User: I have an antibody Fv and a bacterial target, a DUF3168 domain-containing protein. I number residues sequentially along each chain.
The target sequence is MTAPGDLQQALFLRLKSDASLSALLGGAGLLERATDNVAFPYVTSGQTSAFDWDTGAENNDDQLITLHVWSKAHGEAETRAIMDAIKARLAGAVLVIGPRGQTRLSLEFSEARYDEELLVHHGLLRFRALTQENA
The starting VH and VL are VH: QVQLQQPGAELVKPGTSMKLSCKASGYTFTNYVMHWVKQRPGQGLEWIGMIYPLFGVIKYNENFKSKATLTVDKSSSTAYMQFSSLTSEDSAVYYCVRTDVYYYRGIPLLYYWGQGTTLTVSS VL: DIVLTQSPASLAVSLGQRATISCRASESVDDYFDSYMHWYQQKPGQPPKLLIFRASSLQSGIPVRFSGSGSRTDFTLTINPVEADDVATYYCHQSYKWPLTFGSGTKLEIK

The two are predicted to dock like this:
């Protein structure tokens, strides 16, 4: 059984190790939650275990990961560059989660828009994360 | 072998504008970020901004937003920094700097430096 | 902006002795995995040269008498033993948060 913290760490390590994404975000740009005075651009993430309707319980081996890209740059170029780098790095990837298992990622959808109230570009990417434990 | 060619010196009058060049060779120009750094004589280093040619992404230090414009010419593998309305405070050495990426951690490092252009703004 | 404060501004050290240069960041330059603090050496008429990256990792080709330590906000470059070739100005640099910033520099001289 993969703990949620283990998946988060593996995901962030994979993202931070990408040359293009690191060049766009810097070290401060990859966060679990936004903080006061966060520097743009940045990426935040959340994950939710799939609900098992048969047992009424969460299935931590089938999770949805949502990534949010936030940018104040003029135009869409920065948001799209970060989203493209994330897609290239994560779609179809297999993450090794400690000694116990592997998690396969697939992209379910992505979209970008300008938020007129917050005056920021917002990119959203959703991945499905399926974990299979090693013998 | 990565090389970044910059003119050695430029002498200009106050109030003019000019464009500094950085000709890159030895790598795929569009795949790497180019940074620009200012150093006044006997003083420290200031980051001006960066341009990522592959994505068309440009970022500026707020202190330089009204002073400098970063562009590239992909066909000639050349990065440019254009100044608006020069003053004596713009007299400095200007470096273009390409990152190096350590694959294991993906941390871009300011590693490949041009020799710098010494800009003198004098009446 | 992350302000990097170096001390001392200048330092005179006898050959064979230890030189210690500190850099303090106005906020942490670490993520969960790494420190984004780096050290550069600059000799007159030359561009800066990378010595140490990620606080303590020695760049290829740099002598082992250079070492770095520290985390979060407090970082140290140590040169031991100091040699004549080490006369230069040393800068800390953070690549954690935009805008990128440098320390004000520490000039090392031989006493």
């Amino acid at each position: 059984m993969t703990a949620p913290g283990d998946l988060q760490q593996a995901l962030f390590l994979r993202l931070k190790s990408d040359a293009s994404l690191s060049a766009l975000l810097g070290g401060a740009g990859l966060l679990e939650r936004a903080t006061d005075n966060v520097a743009f651009p940045y990426v935040t993430s959340g994950q939710t275990s799939a609900f098992d309707w048969d047992t009424g319980a969460e299935n931590n081996d089938d999770q949805l990961i949502t990534l949010h890209v936030w940018s104040k740059a003029h135009g869409e170029a920065e948001t799209r560059a970060i989203m493209d780098a994330i897609k290239a790095r994560l779609a179809g990837a297999v993450l090794v989660i400690g000694p116990r298992g592997q998690t396969r990622l697939s992209l379910e959808f992505s979209e970008a828009r300008y938020d007129e109230e917050l005056l920021v570009h917002h990119g959203l990417l959703r991945f499905r994360a399926l974990t299979q434990e090693n013998a | 072998q990565v090389q970044l060619q910059q003119p050695g010196a430029e002498l200009v009058k106050p109030g003019t504008s000019m464009k500094l060049s950085c000709k890159a060779s030895g790598y795929t120009f569009t795949n790497y970020v180019m940074h620009w750094v200012k150093q006044r004589p006997g003083q420290g280093l200031e980051w001006i901004g960066m341009i990522y040619p592959l994505f068309g992404v440009i970022k500026y230090n707020e202190n330089f937003k009204s002073k400098a414009t970063l562009t590239v010419d992909k066909s000639s593998s050349t990065a440019y920094m254009q100044f608006s309305s020069l003053t004596s405070e713009d007299s400095a050495v200007y470096y273009c700097v390409r990152t190096d990426v350590y694959y294991y951690r993906g941390i871009p490092l300011l590693y490949y430096w041009g020799q710098g252009t010494t800009l003198t703004v004098s009446s | 902006d992350i302000v990097l404060t170096q001390s001392p501004a200048s330092l005179a050290v006898s050959l064979g002795q230890r030189a210690t240069i500190s850099c303090r960041a106005s906020e942490s330059v670490d993520d969960y995995f790494d420190s984004y603090m780096h050290w550069y050496q600059q000799k007159p008429g030359q561009p800066p040269k990378l010595l140490i990256f990620r606080a303590s990792s020695l760049q290829s080709g740099i002598p082992v008498r250079f070492s770095g330590s520290g985390s979060r906000t407090d970082f140290t470059l140590t040169i031991n033993p100091v040699e004549a070739d080490d006369v230069a100005t040393y800068y800390c640099h953070q690549s954690y948060k935009w805008p990128l910033t440098f320390g004000s520099g520490t000039k090392l001289e031989i006493k």
How does this design sit on the target?

Advisor: First, a caution: nobody has made or tested any of these binders, so the structures and the binding effects are all computed predictions. In the starting model, both chains contact the target. On the VH side, Y52 hydrogen-bonds to target S20 and packs on S20, A23 and L24. F55 covers L24 and A81, V57 lies on L24 and E78, and K59 forms a salt bridge with E78. V101 packs on A19, P108 rests on S22 and A23, and the backbone of G106 hydrogen-bonds to S22. On the VL side, D31 and D34 form salt bridges with target K16, and Y36 hydrogen-bonds to it. Y32 and F33 reach the helix around Q9, while Y96 and K97 meet the loop residues G27, A28, N37 and A39.

User: Let's start with trial 1, on VL. F33 packs on target Q9, F12, L13 and K16. Is F33W a neutral change as far as binding goes?

Advisor: No, it's predicted to be beneficial, so W33 joins the parent sequence. The new side chain packs on F12, L13 and K16 but no longer on Q9, and the backbone of VH R105 gains a hydrogen bond to K16. Tryptophan's larger aromatic surface probably suits this mostly greasy patch.

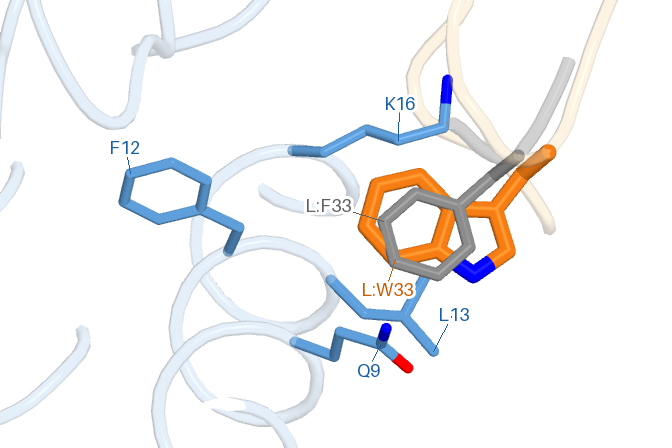
Close-up of VL F33W, with the old side chain in gray, the new one in orange and target residues Q9, F12, L13 and K16 in blue. Dashes in these pictures mark polar contacts in a single prediction; a bond that most other predictions lack is treated as absent in the text.

User: Trial 2 moves to VH V101, which packs on target A19. Is it true that V101A would leave binding to the target unaffected?

Advisor: No, the model expects binding to drop, and V101 stays. A101 makes no lasting contact with the target, although the backbone of VL S95 picks up a hydrogen bond with the backbone of G27. Alanine is probably too small to replace valine's contact with A19.

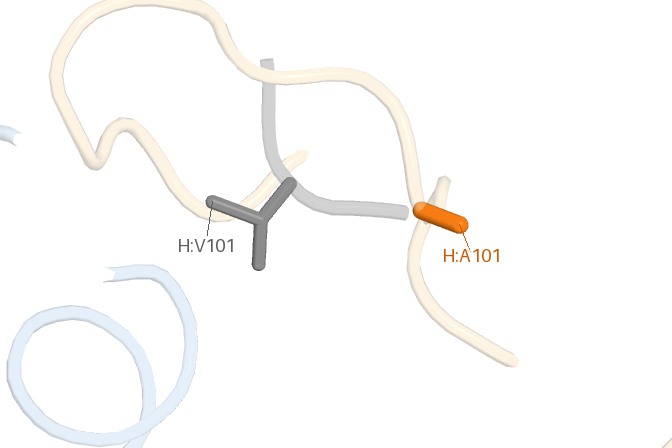
Close-up of VH V101A, with the old binder laid onto the new pose and no target residue near enough to be drawn.

User: In trial 3 the edit is VH Y52Q. Y52 hydrogen-bonds to target S20 and packs on A23 and L24. If we make Y52Q, do we lose affinity?

Advisor: Yes, predicted affinity falls a long way, so the parent sequence is unchanged. The variant's modelled pose is too uncertain to say what Q52 touches. Glutamine is polar but has no aromatic ring, so it likely gives up much of the packing on A23 and L24.

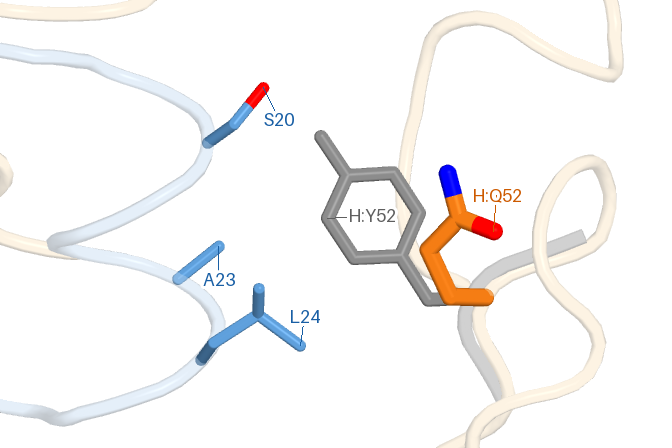
Close-up of VH Y52Q, with the variant laid onto the earlier pose beside target S20, A23 and L24.

User: Trial 4 is VL D34R. D34 forms a salt bridge with target K16. Is that edit neutral as far as binding goes?

Advisor: No, it's predicted to be strongly detrimental, and D34 is kept. The placement of the variant can't be trusted, so R34's contacts are unknown. The charges do suggest a reason: arginine would put a positive group where a negative one had been pairing with a lysine.

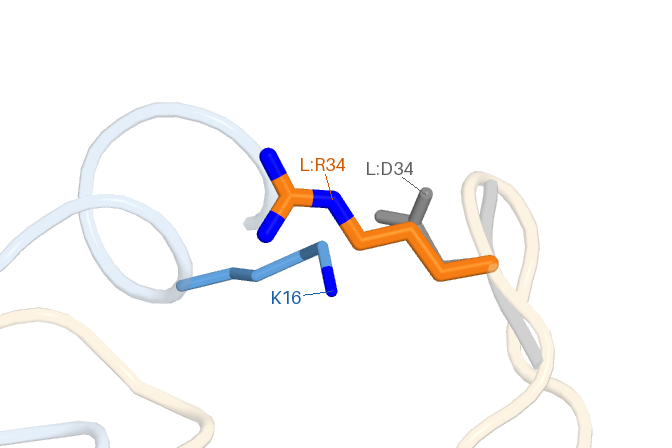
Close-up of VL D34R, with the variant laid onto the earlier pose beside target K16.

User: Trial 5 returns to VH V101, over target A19, this time with proline. Would V101P leave binding unaffected?

Advisor: No, binding is expected to drop, and the parent sequence keeps its valine. P101 still packs on A19, and the only contact lost is the packing of VL D31 on K16. The contacts explain little here. Proline's rigid ring may restrict the loop's backbone, but that is only a possibility.

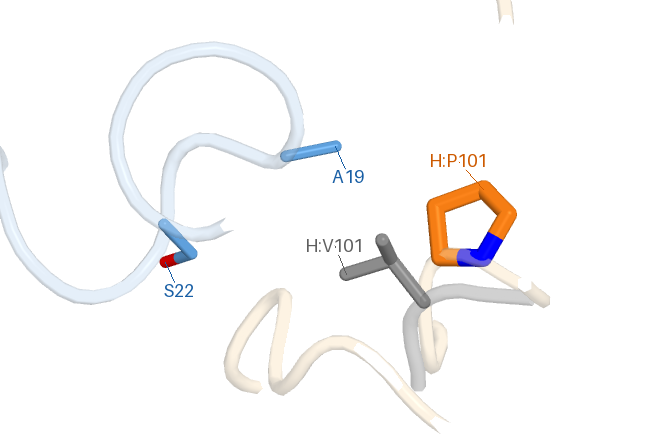
Close-up of VH V101P near target A19 and S22.

User: Trial 6 takes VL Y96, which packs on target G27 and A28 and shares backbone-to-backbone hydrogen bonds with both. If we make Y96N, do we lose affinity?

Advisor: Yes, a large loss is predicted, and Y96 remains. The model gives no dependable position for the variant, so N96 can't be assigned contacts. The likeliest cost is the aromatic ring, since asparagine offers much less surface to lay over G27 and A28.

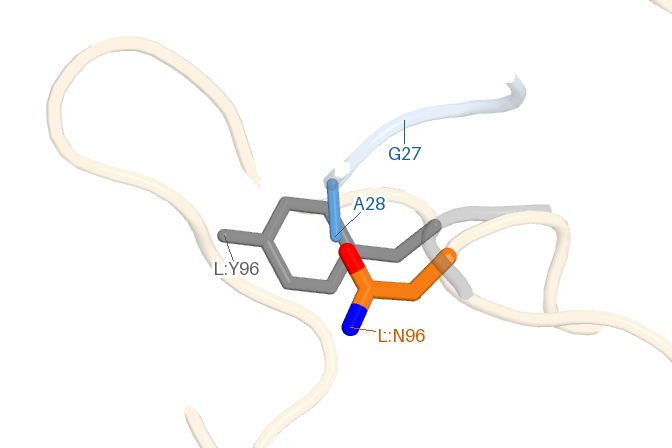
Close-up of VL Y96N near target G27 and A28.

User: For trial 7, VL L100 has no lasting contact with the target. Is L100W a neutral change as far as binding goes?

Advisor: No, it's predicted to be beneficial, and W100 is carried forward alongside W33. Its side chain packs on target G26 and hydrogen-bonds to that residue's backbone. Around it, VH P108 now packs on G27, VL E27 on N37 and VL D31 on A28. In exchange, D31 no longer packs on K16, and two hydrogen bonds disappear: VH R105 to K16, and VL Y96 to G27. Tryptophan probably helps by being large enough to reach G26 while also offering a polar N–H group.

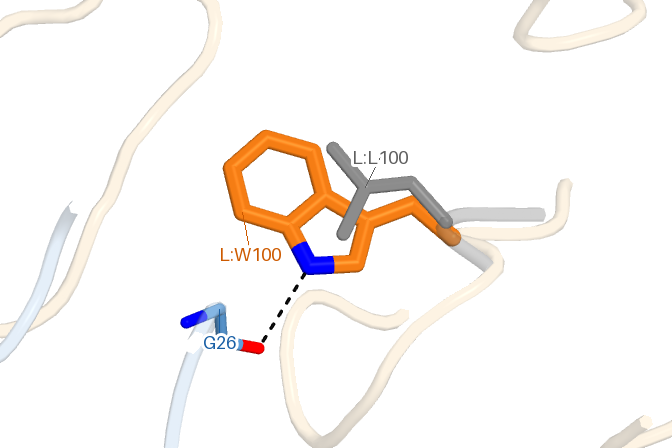
Close-up of VL L100W near target G26.

User: Trial 8 is VH T99S, at another position with no steady target contact. Is it true that this edit would leave binding unaffected?

Advisor: Yes, essentially unaffected, according to the prediction, and the parent sequence keeps T99. S99 doesn't touch the target either, though the backbone hydrogen bond from VH R105 to K16 reappears. The swap removes just one methyl group at a site away from the target, which fits the small effect.

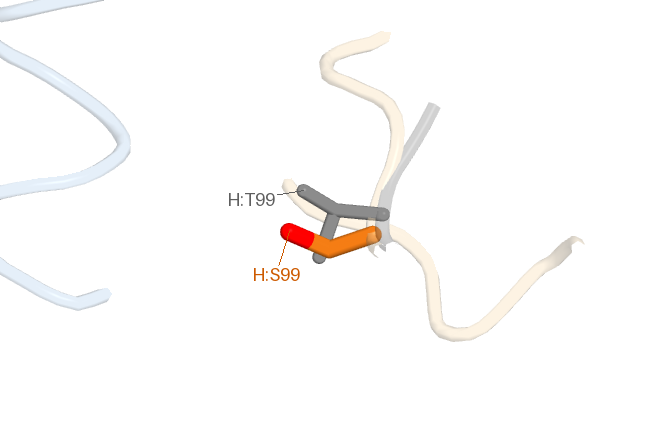
Close-up of VH T99S, with no target residue near enough to be drawn.

User: Trial 9 is VH F55K. In the parent sequence, F55 packs on target S20, L24 and A81. Do we lose affinity?

Advisor: Yes, affinity is predicted to fall sharply, so F55 stays. The modelled complex is too unsure to show where K55 goes. A charged lysine is probably a poor replacement for an aromatic ring against L24 and A81.

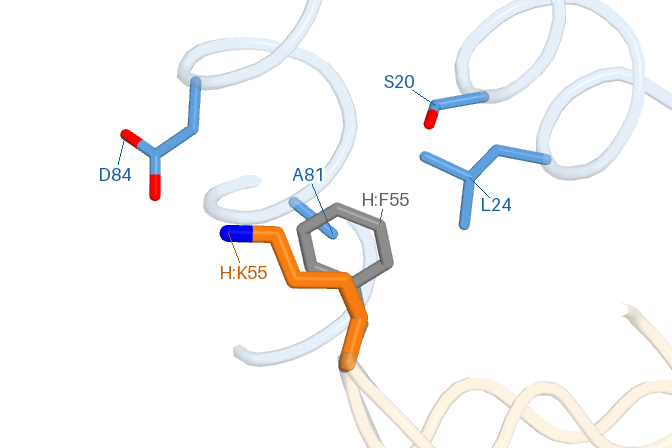
Close-up of VH F55K, with the variant laid onto the earlier pose beside target S20, L24, A81 and D84.

User: Trial 10 is VL Y32G. Y32 touched target Q9 in the starting design, but it has no steady contact in the current parent sequence. Is the edit neutral as far as binding goes?

Advisor: Yes, it's predicted to be neutral, and Y32 is retained. G32 makes no steady contact either. By this stage the tyrosine side chain seems to contribute little, so removing it costs little.

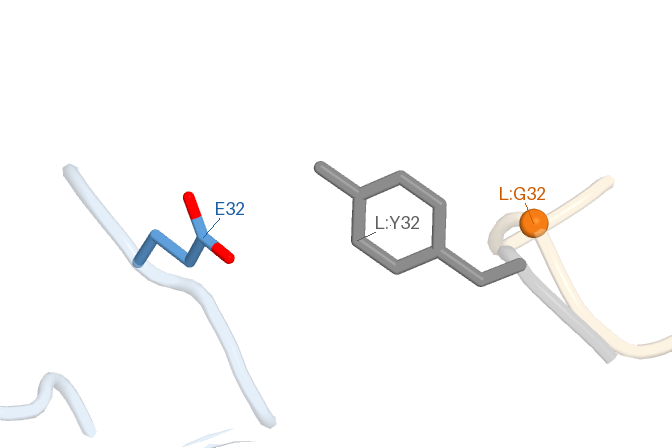
Close-up of VL Y32G near target E32.

User: Trial 11 turns to VH V57, which packs on target L24 and E78. Would V57Y leave binding unaffected?

Advisor: No, binding is predicted to drop severely, and the parent sequence holds on to V57. There is no reliable pose from which to read Y57's contacts. Tyrosine is much bulkier than valine, so it may not fit in the same space.

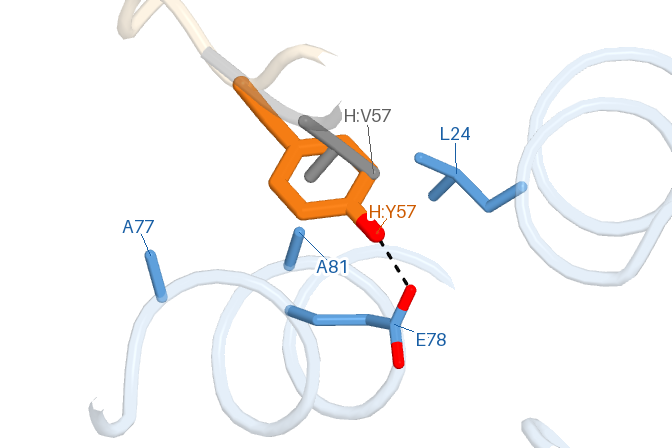
Close-up of VH V57Y near target L24, A77, E78 and A81.

User: Trial 12 revisits VH Y52, which hydrogen-bonds to target S20 and packs on S20, A23 and L24. If we make Y52H, do we lose affinity?

Advisor: Yes, the predicted loss is large, and Y52 stays. H52 has only a slight contact with L24. VH F55 also loses its packing on L24, and VL E27 its packing on N37, while the VH R105 backbone gains a hydrogen bond to K16. Histidine is aromatic but smaller than tyrosine, which probably leaves this patch poorly covered.

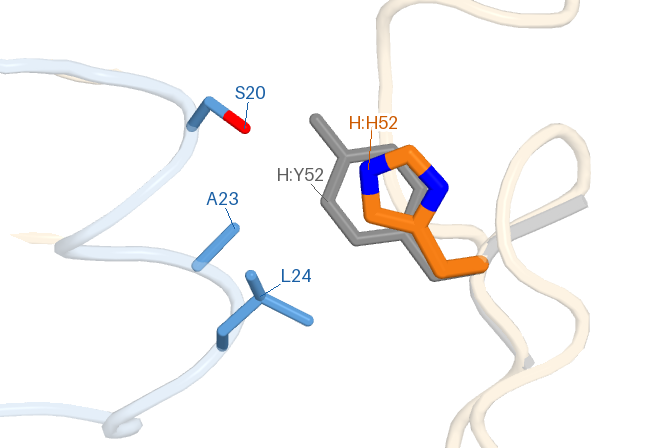
Close-up of VH Y52H near target S20, A23 and L24.

User: Trial 13 is VL K97F. K97 packs on target A39, its side chain hydrogen-bonds to the backbone of N37, and its own backbone hydrogen-bonds with that of G26. Is the edit neutral as far as binding goes?

Advisor: No, it's predicted to be detrimental, and K97 is kept. F97 packs on A28 instead. VL Y96 regains packing on G27 and a backbone hydrogen bond with it, but VH P108 loses G27, VL E27 loses N37 and VL D31 loses A28. A phenylalanine side chain can't form the hydrogen bond that lysine made to N37, which may account for part of the drop.

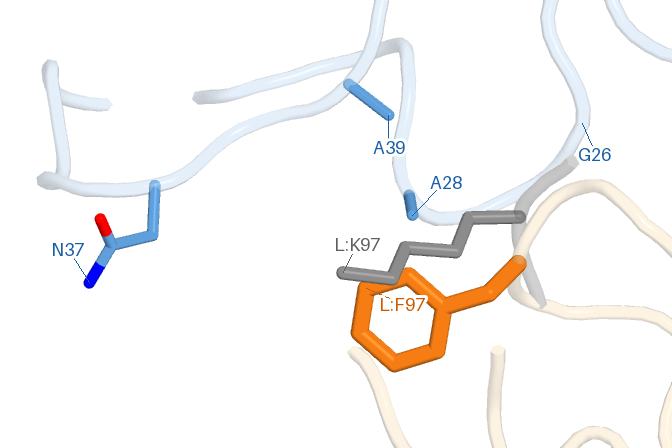
Close-up of VL K97F near target G26, A28, N37 and A39.

User: Trial 14 tries methionine at VH V57, again over target L24 and E78. Is it true that V57M would leave binding unaffected?

Advisor: No, a large drop in binding is predicted, so V57 remains in the parent sequence. M57 still packs on L24 and E78, and the one listed loss is VH Y52's packing on S20. That seems too little to explain the size of the effect. Methionine's longer side chain may be harder to accommodate, but the contacts don't settle it.

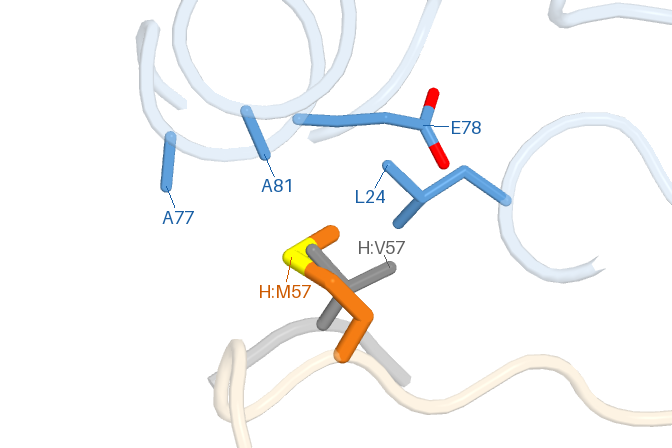
Close-up of VH V57M near target L24, A77, E78 and A81.

User: Trial 15 is VL D34N. D34 packs on target K16 and forms a salt bridge with it. If we make this edit, do we lose affinity?

Advisor: Yes, affinity is predicted to fall, though less drastically than with D34R, and D34 stays. N34 only grazes K16, and VL E27 loses its packing on N37. Asparagine is close to aspartate in size but uncharged, so the missing salt bridge is the likely reason.

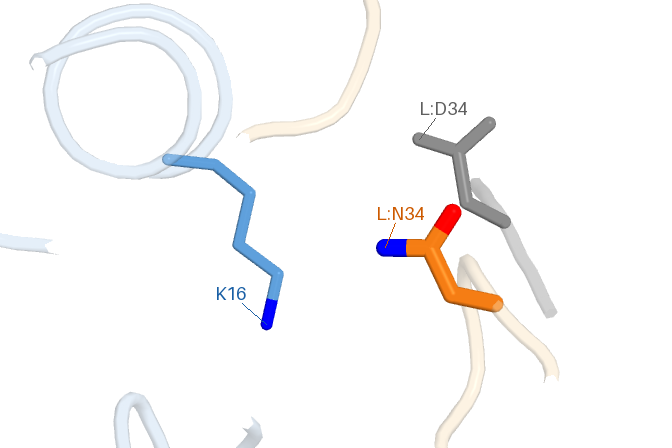
Close-up of VL D34N near target K16.

User: So which sequence comes out best overall?

Advisor: The parent sequence carrying VL F33W/L100W, which is predicted to bind far better than the starting design.
The final VH and VL are VH: QVQLQQPGAELVKPGTSMKLSCKASGYTFTNYVMHWVKQRPGQGLEWIGMIYPLFGVIKYNENFKSKATLTVDKSSSTAYMQFSSLTSEDSAVYYCVRTDVYYYRGIPLLYYWGQGTTLTVSS VL: DIVLTQSPASLAVSLGQRATISCRASESVDDYWDSYMHWYQQKPGQPPKLLIFRASSLQSGIPVRFSGSGSRTDFTLTINPVEADDVATYYCHQSYKWPWTFGSGTKLEIK

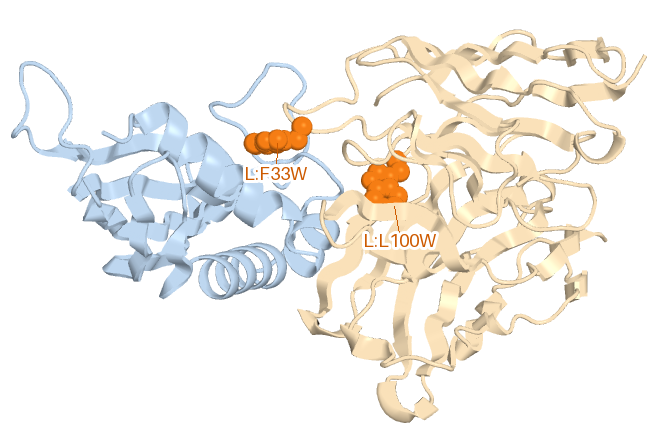
The whole final complex, with the target in pale blue, the binder in pale orange and the changed side chains, VL W33 and W100, as orange spheres.

User: What does this target want from a binder?

Advisor: On the VH side, the predictions favor a tyrosine at position 52, where it can both pack on the S20 to L24 stretch and hydrogen-bond to S20; glutamine and histidine both fare far worse. Position 55 favors phenylalanine over a charged lysine beside L24 and A81. Position 57 favors compact valine, since tyrosine and methionine are both heavily penalized, though the reason is less certain for methionine. Valine also does best at 101, over A19, where alanine and proline each cost binding.

On the VL side, position 34 needs a negative charge facing K16: losing it hurts, and reversing it hurts more. Position 96 favors tyrosine over asparagine beside G27 and A28, and position 97 favors lysine, which can hydrogen-bond to the backbone of N37, over phenylalanine. Tryptophan is favored at 33, against F12, L13 and K16, and at 100, against G26.

VL Y32G and VH T99S change little, so those two sites look tolerant of these edits. The things to avoid are positive charge near K16, lysine in place of the aromatic at VH 55, and larger side chains at VH 57. VH K59 pairs with E78 in the model, but no edit tests it, so its importance remains open.